A binder for this site on 7,8-dihydroneopterin aldolase, a folate-pathway enzyme here taken from Bacteroidota, has to fit a chemically mixed surface. Aromatic and aliphatic side chains, which are best buried, lie among acidic and basic ones, which need water or a polar partner. The binder is a 119-residue nanobody, and both chains are numbered sequentially, without an antibody numbering scheme.

Target sequence: MGLIEVNGIRVYAYHGCLDEEARIGGHFVVDVCVDGDFSAAEHSDELGSTVDYGRVTAIVREQMAVRSKLIEHAAFRVHAALRDAWGPGLHWRVRLTKLRPPIQGDVDQAVYTIEG

Starting nanobody: EVQLVESGGGVVQPGGSLRLSCAASGSTFAPDLAAWYRQAPGKQRELVALINPEDRSYSADSVKGRFTISRVNAKDTVYLQMNSLRPEDTALYYCYMFFMYGTDFDYYWGQGTLVTVSS

All structures and outcomes below are computed, and none is an experimental measurement. Each variant is compared with the parent sequence, meaning the best design up to that point. In the starting model, the nanobody's CDR2 meets target Tyr12, Tyr14, Arg23 and Ile24, while CDR3 covers target Arg10, His27, Leu99 and Val107. Target Pro102 lies against residues from all three CDRs.

F105Y, in CDR3, gives a predicted loss. Binder Phe105 packs against target Leu99 and Val107, whereas the tyrosine variant cannot be placed on the target with confidence. The added hydroxyl may be costly to accommodate beside these nonpolar side chains.

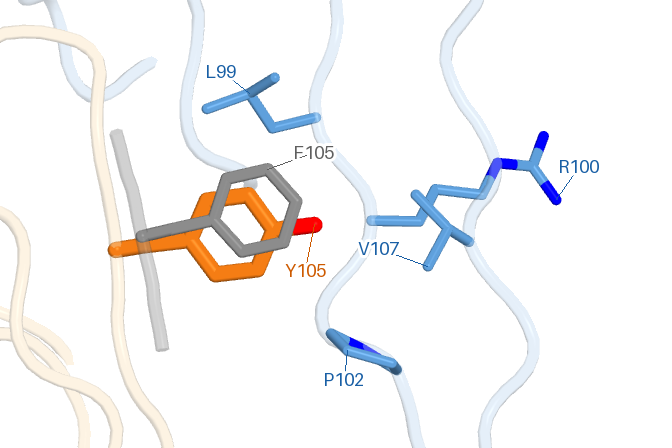
F105Y is shown with target Leu99, Arg100, Pro102 and Val107, with the old side chain in gray, the new one in orange and target residues in blue. These views use one predicted model apiece and draw its polar contacts as dashes; a bond that most other predictions lack is treated as absent in the text.

With P53W, in CDR2, computed binding goes down. Binder Pro53 rests on target Tyr12, and the tryptophan variant has no reliable binding mode. The bicyclic indole may be too bulky for this spot, although there are no dependable contacts to confirm that.

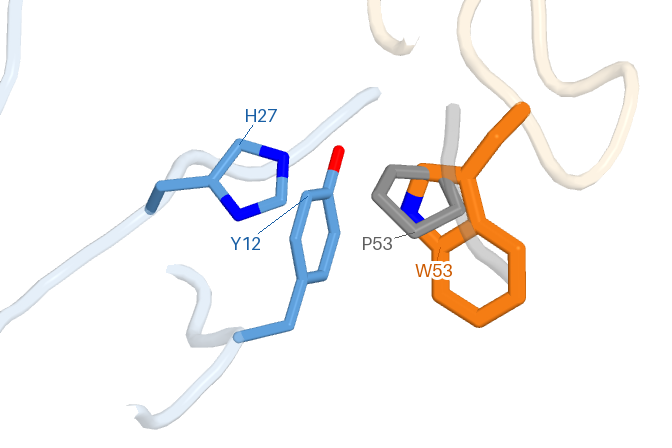
P53W is shown beside target Tyr12 and His27.

F105A is predicted to be damaging. Alanine removes the ring that lies on target Leu99 and Val107, and the model no longer settles on an arrangement of the two proteins. Together with the tyrosine result, this suggests that binder position 105 needs both bulk and a nonpolar tip.

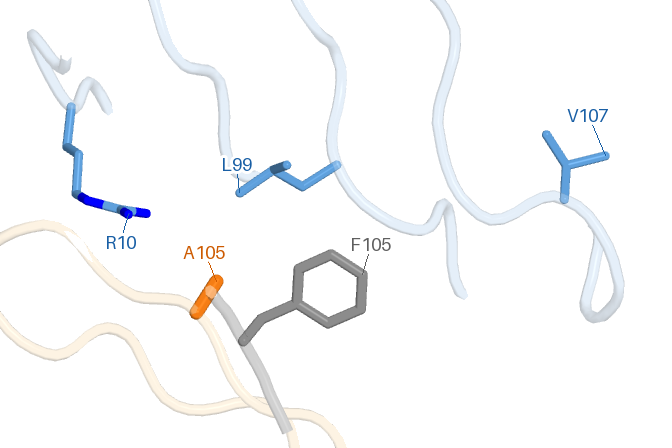
F105A is shown with target Arg10, Leu99 and Val107.

The predicted effect of F98Y, also in CDR3, is negative. Binder Phe98 contacts target His27 and Val107, but with tyrosine the docking becomes uncertain. As the only addition is a hydroxyl, the ring's tip may lack the room or the hydrogen-bond partner that this group requires.

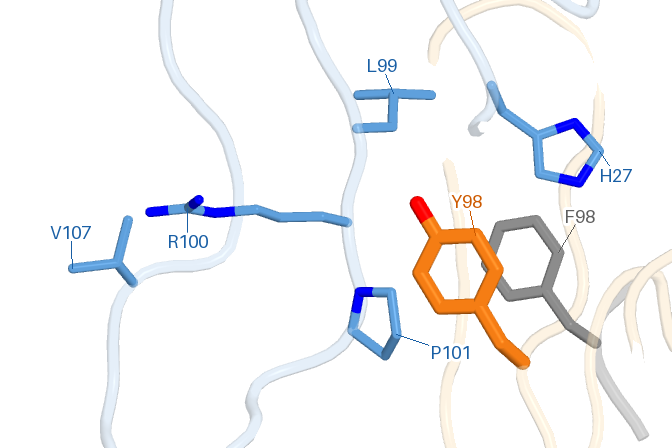
F98Y is shown among target His27, Leu99, Arg100, Pro101 and Val107.

L50R, in CDR2, is inferior by the score. Binder Leu50 makes hydrophobic contact with target Ile24 and Pro102, and no trustworthy complex emerges with arginine. Neither target residue can offset a charge, so burying a guanidinium group there is probably unfavorable.

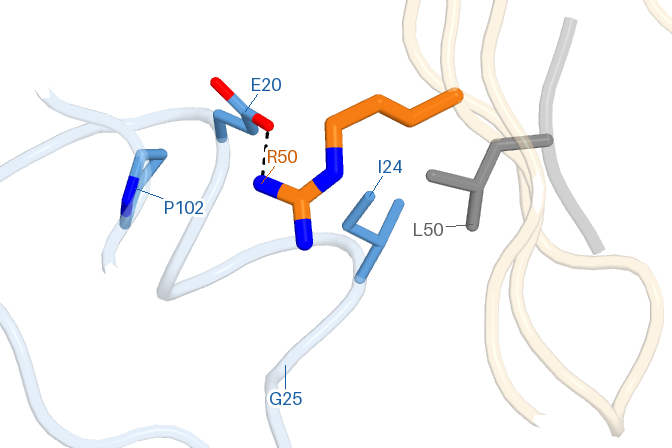
L50R is shown with target Glu20, Ile24, Gly25 and Pro102.

Y96G, in CDR3, lowers computed binding. Binder Tyr96 lies against target Pro102, a common pairing of an aromatic face with a proline ring. The glycine variant has no well-defined position on the target, perhaps because it both loses that surface and loosens the backbone at the base of the loop.

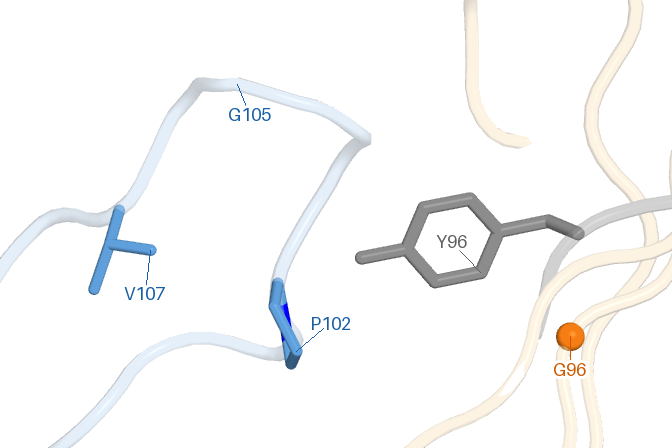
Y96G is shown near target Pro102, Gly105 and Val107.

R56W, in CDR2, brings a predicted loss. Binder Arg56 both packs against target Tyr14 and hydrogen-bonds to it, while the tryptophan variant yields no credible placement. A rigid indole may be unable to reproduce the reach and polar geometry of arginine. The starting sequence remains the parent.

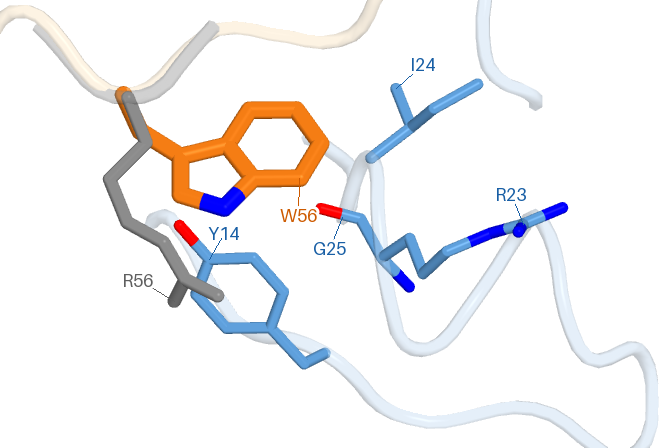
R56W is shown with target Tyr14, Arg23, Ile24 and Gly25, with the variant laid onto the parent's pose.

L33D in CDR1 and Y101H in CDR3 together give a large predicted gain. Binder Leu33 packs against target Pro102, whereas Asp33 forms a hydrogen bond with target His27. Binder Tyr101 only grazes target Arg10, and His101 has no consistent contact.

The nanobody also shifts on the target. Binder Asn52 moves its hydrogen bond from target Tyr14 to Tyr12, binder Tyr96 leaves target Pro102 to pack against and hydrogen-bond with Arg100, and binder Phe105 loses target Val107. A carboxylate is a natural partner for histidine and may help set the new orientation, but neither mutation is tested alone, so the gain belongs to the pair. Both are carried into the new parent sequence.

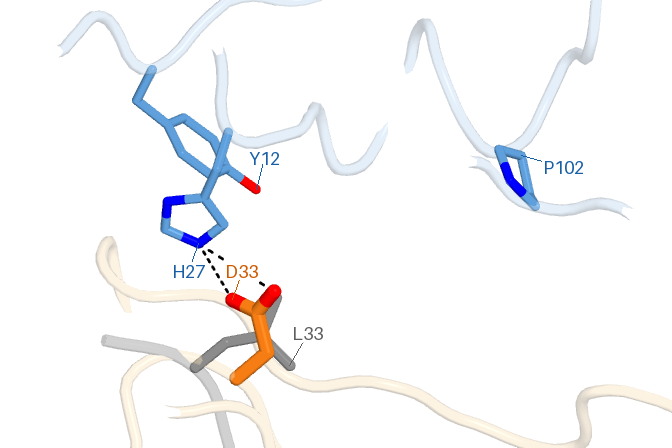
L33D is shown with target Tyr12, His27 and Pro102.

P53F, in CDR2, is predicted to be advantageous. In the shifted complex binder Pro53 touches target Tyr12 and His27, and phenylalanine keeps these partners, although binder Glu54 loses its hydrogen bond to target Tyr14. A phenyl ring plausibly covers the aromatic pair more fully than proline does. The earlier tryptophan is larger and was assessed before the shift, so either size or context could explain the difference. Phe53 joins the parent sequence.

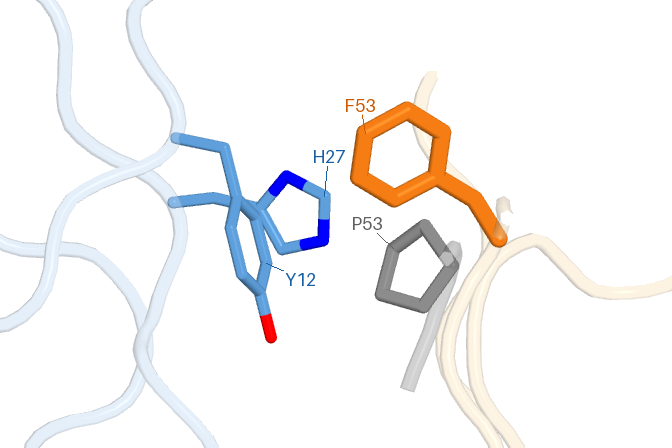
P53F is shown against target Tyr12 and His27.

With Y107N, in CDR3, computed binding goes down sharply. Binder Tyr107 packs against target Arg100 and Asp106, and hydrogen-bonds to Asp108 and the backbone of Asp106. Asparagine retains only a marginal contact with target Asp108, and binder Phe105 also loses its packing on Arg100. The short amide apparently cannot span a patch where tyrosine supplies both a broad ring and a distant hydroxyl.

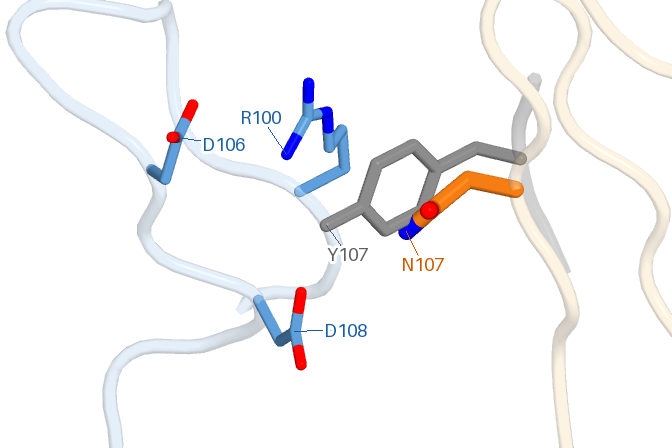
Y107N is shown with target Arg100, Asp106 and Asp108.

Combining D33I in CDR1 with Y58D in CDR2 produces a large predicted loss. In the parent, binder Asp33 hydrogen-bonds to target His27, and binder Tyr58 lies along the helical residues Glu20, Arg23 and Ile24. The variant cannot be docked with any certainty. Isoleucine has no side-chain group for that hydrogen bond, while Asp58 gives up the ring and could bring negative charge near target Glu20. Either mutation, or both, may be responsible.

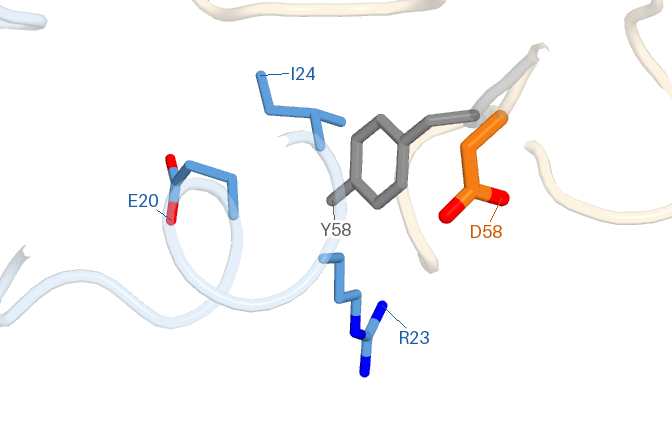
Y58D is shown with target Glu20, Arg23 and Ile24, with the variant laid onto the parent's pose.

N52L, in CDR2, has a strongly negative predicted effect. Binder Asn52 sits against target Tyr12 in this parent, and leucine leaves the binding mode unresolved. The two side chains are similar in shape, which points to a need for the polar amide, either toward the target or in supporting the loop. The packing contact alone does not explain the loss.

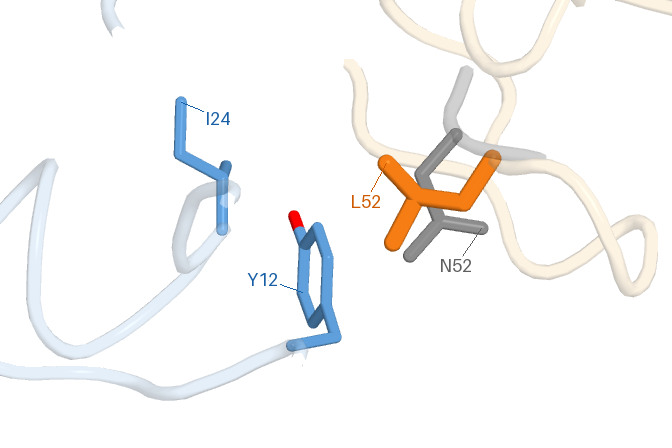
N52L is shown beside target Tyr12 and Ile24.

F105Y, now applied to the current parent, is far inferior by the score. Binder Phe105 here contacts target Leu99, Arg100 and Asp108, and tyrosine again gives no dependable complex. Even with charged neighbors that might accept a hydroxyl, the predictions prefer the unsubstituted ring, possibly because the fit is tight.

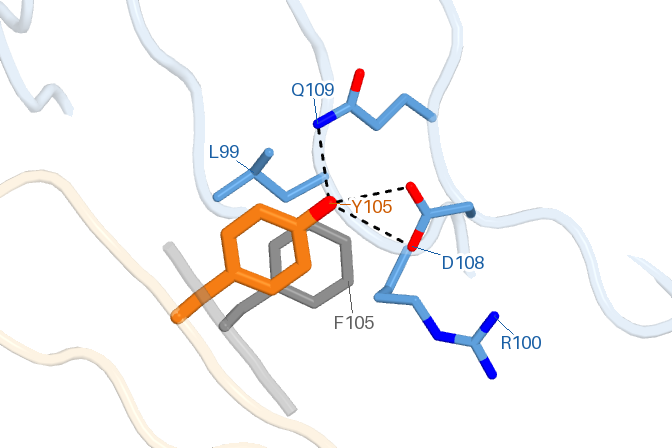
F105Y is shown with target Leu99, Arg100, Asp108 and Gln109.

L50I, in CDR2, raises computed binding. Leucine and isoleucine both pack against target Ile24, so the contacts do not account for the gain. Branching closer to the backbone may improve the fit or suit the local strand, while preserving the nonpolar character that arginine lacks. Ile50 is kept in the parent sequence.

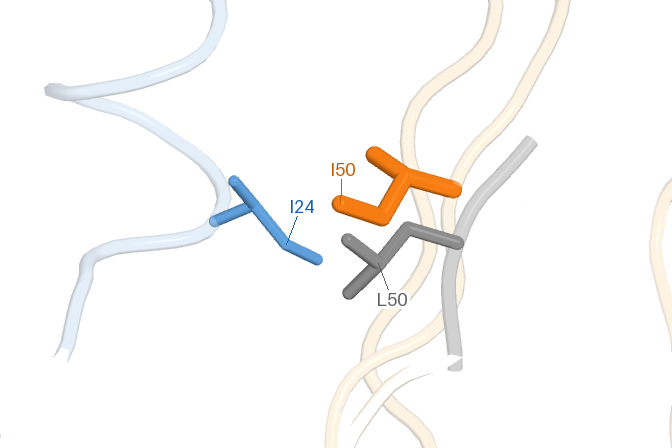
L50I is shown next to target Ile24.

F105Y with Y107R, both in CDR3, is predicted to be very damaging. Binder Tyr105 keeps target Leu99 and gains a hydrogen bond to Gln109, but loses the packing of phenylalanine on Arg100 and Asp108. Binder Arg107 gives up the tyrosine's packing on target Arg100 and Asp106, forming salt bridges with Asp106 and Asp108 and a hydrogen bond to the Val107 backbone.

Elsewhere, binder Asp33 gains a salt bridge with target Arg100. Binder Tyr96 loses its hydrogen bond to that residue, binder Arg45 its backbone hydrogen bond to target Gln104, and binder Thr103 its contact with target Arg10. The new ion pairs seem not to repay these losses. Because F105Y is unfavorable alone in earlier parents, the effect of Y107R itself is unknown.

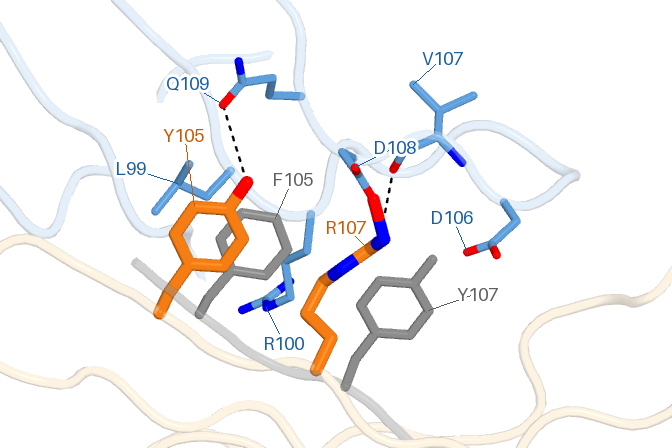
Y107R and F105Y are shown with target Leu99, Arg100, Asp106, Val107, Asp108 and Gln109.

For Y58W in CDR2 together with Y96R in CDR3, computed binding falls steeply. Binder Tyr58 packs against target Glu20 and Arg23, whereas tryptophan contacts Glu20 and Ile24 and hydrogen-bonds to Asp19. Binder Arg96 trades the tyrosine's packing and hydrogen bond with target Arg100 for a salt bridge to Asp108.

Binder Arg45 loses its backbone bond to target Gln104 and binder Asn52 its packing on target Tyr12, although an unfavorable approach of binder Lys64 to target Arg23 also disappears. Losing the aromatic partner of Arg100 may be costly, but the two mutations cannot be separated.

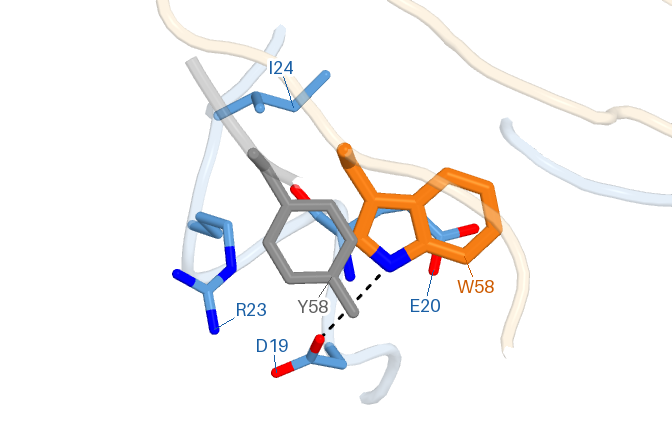
Y58W is shown with target Asp19, Glu20, Arg23 and Ile24.

The best design overall carries L33D, L50I, P53F and Y101H. Its predicted binding is far better than that of the starting nanobody, and its modelled interface is of moderate confidence.

Final nanobody: EVQLVESGGGVVQPGGSLRLSCAASGSTFAPDDAAWYRQAPGKQRELVAIINFEDRSYSADSVKGRFTISRVNAKDTVYLQMNSLRPEDTALYYCYMFFMHGTDFDYYWGQGTLVTVSS

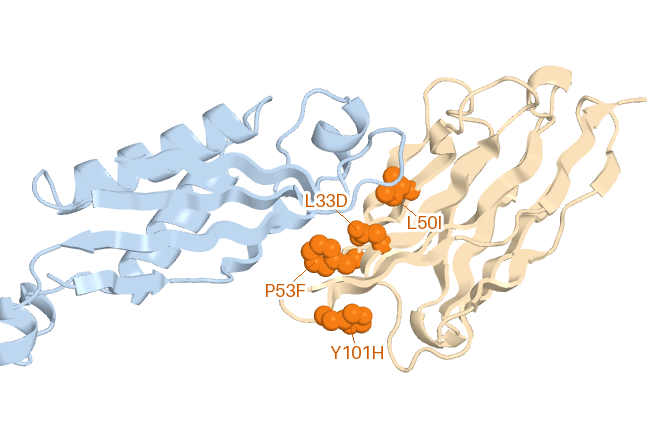
The whole final complex is shown with the target in pale blue, the binder in pale orange and the side chains that differ from the start as orange spheres.

The predictions favor an aromatic core in CDR3. Binder Phe98 covers target His27, Leu99 and Arg100, and Phe105 covers Leu99, Arg100 and Asp108, with Met100 alongside on Arg10, His27 and Leu99. Tyrosines are favored at binder positions 96 and 107, where each ring lies against target Arg100 and the side chains hydrogen-bond to Arg100 and Asp108, respectively.

In CDR2, the preferred residues are isoleucine at 50 against target Ile24, phenylalanine at 53 against Tyr12 and His27, and asparagine at 52, which in the final model hydrogen-bonds to Tyr12 and the Ile24 backbone. Binder Arg56 provides a long polar link to target Tyr14, and Tyr58 covers Glu20 and Arg23. In CDR1, Asp33 supplies a polar partner for target His27, though its benefit is seen only together with His101.

The predictions disfavor an added hydroxyl at binder position 98 or 105, small side chains at 96, 105 or 107, arginine at 50, leucine at 52, and tryptophan at 53 or 56 in the starting design. New salt bridges to target Asp106 and Asp108 do not rescue the double variants that form them, so the favored approach to this charged patch is to retain the aromatic rings and their hydrogen bonds.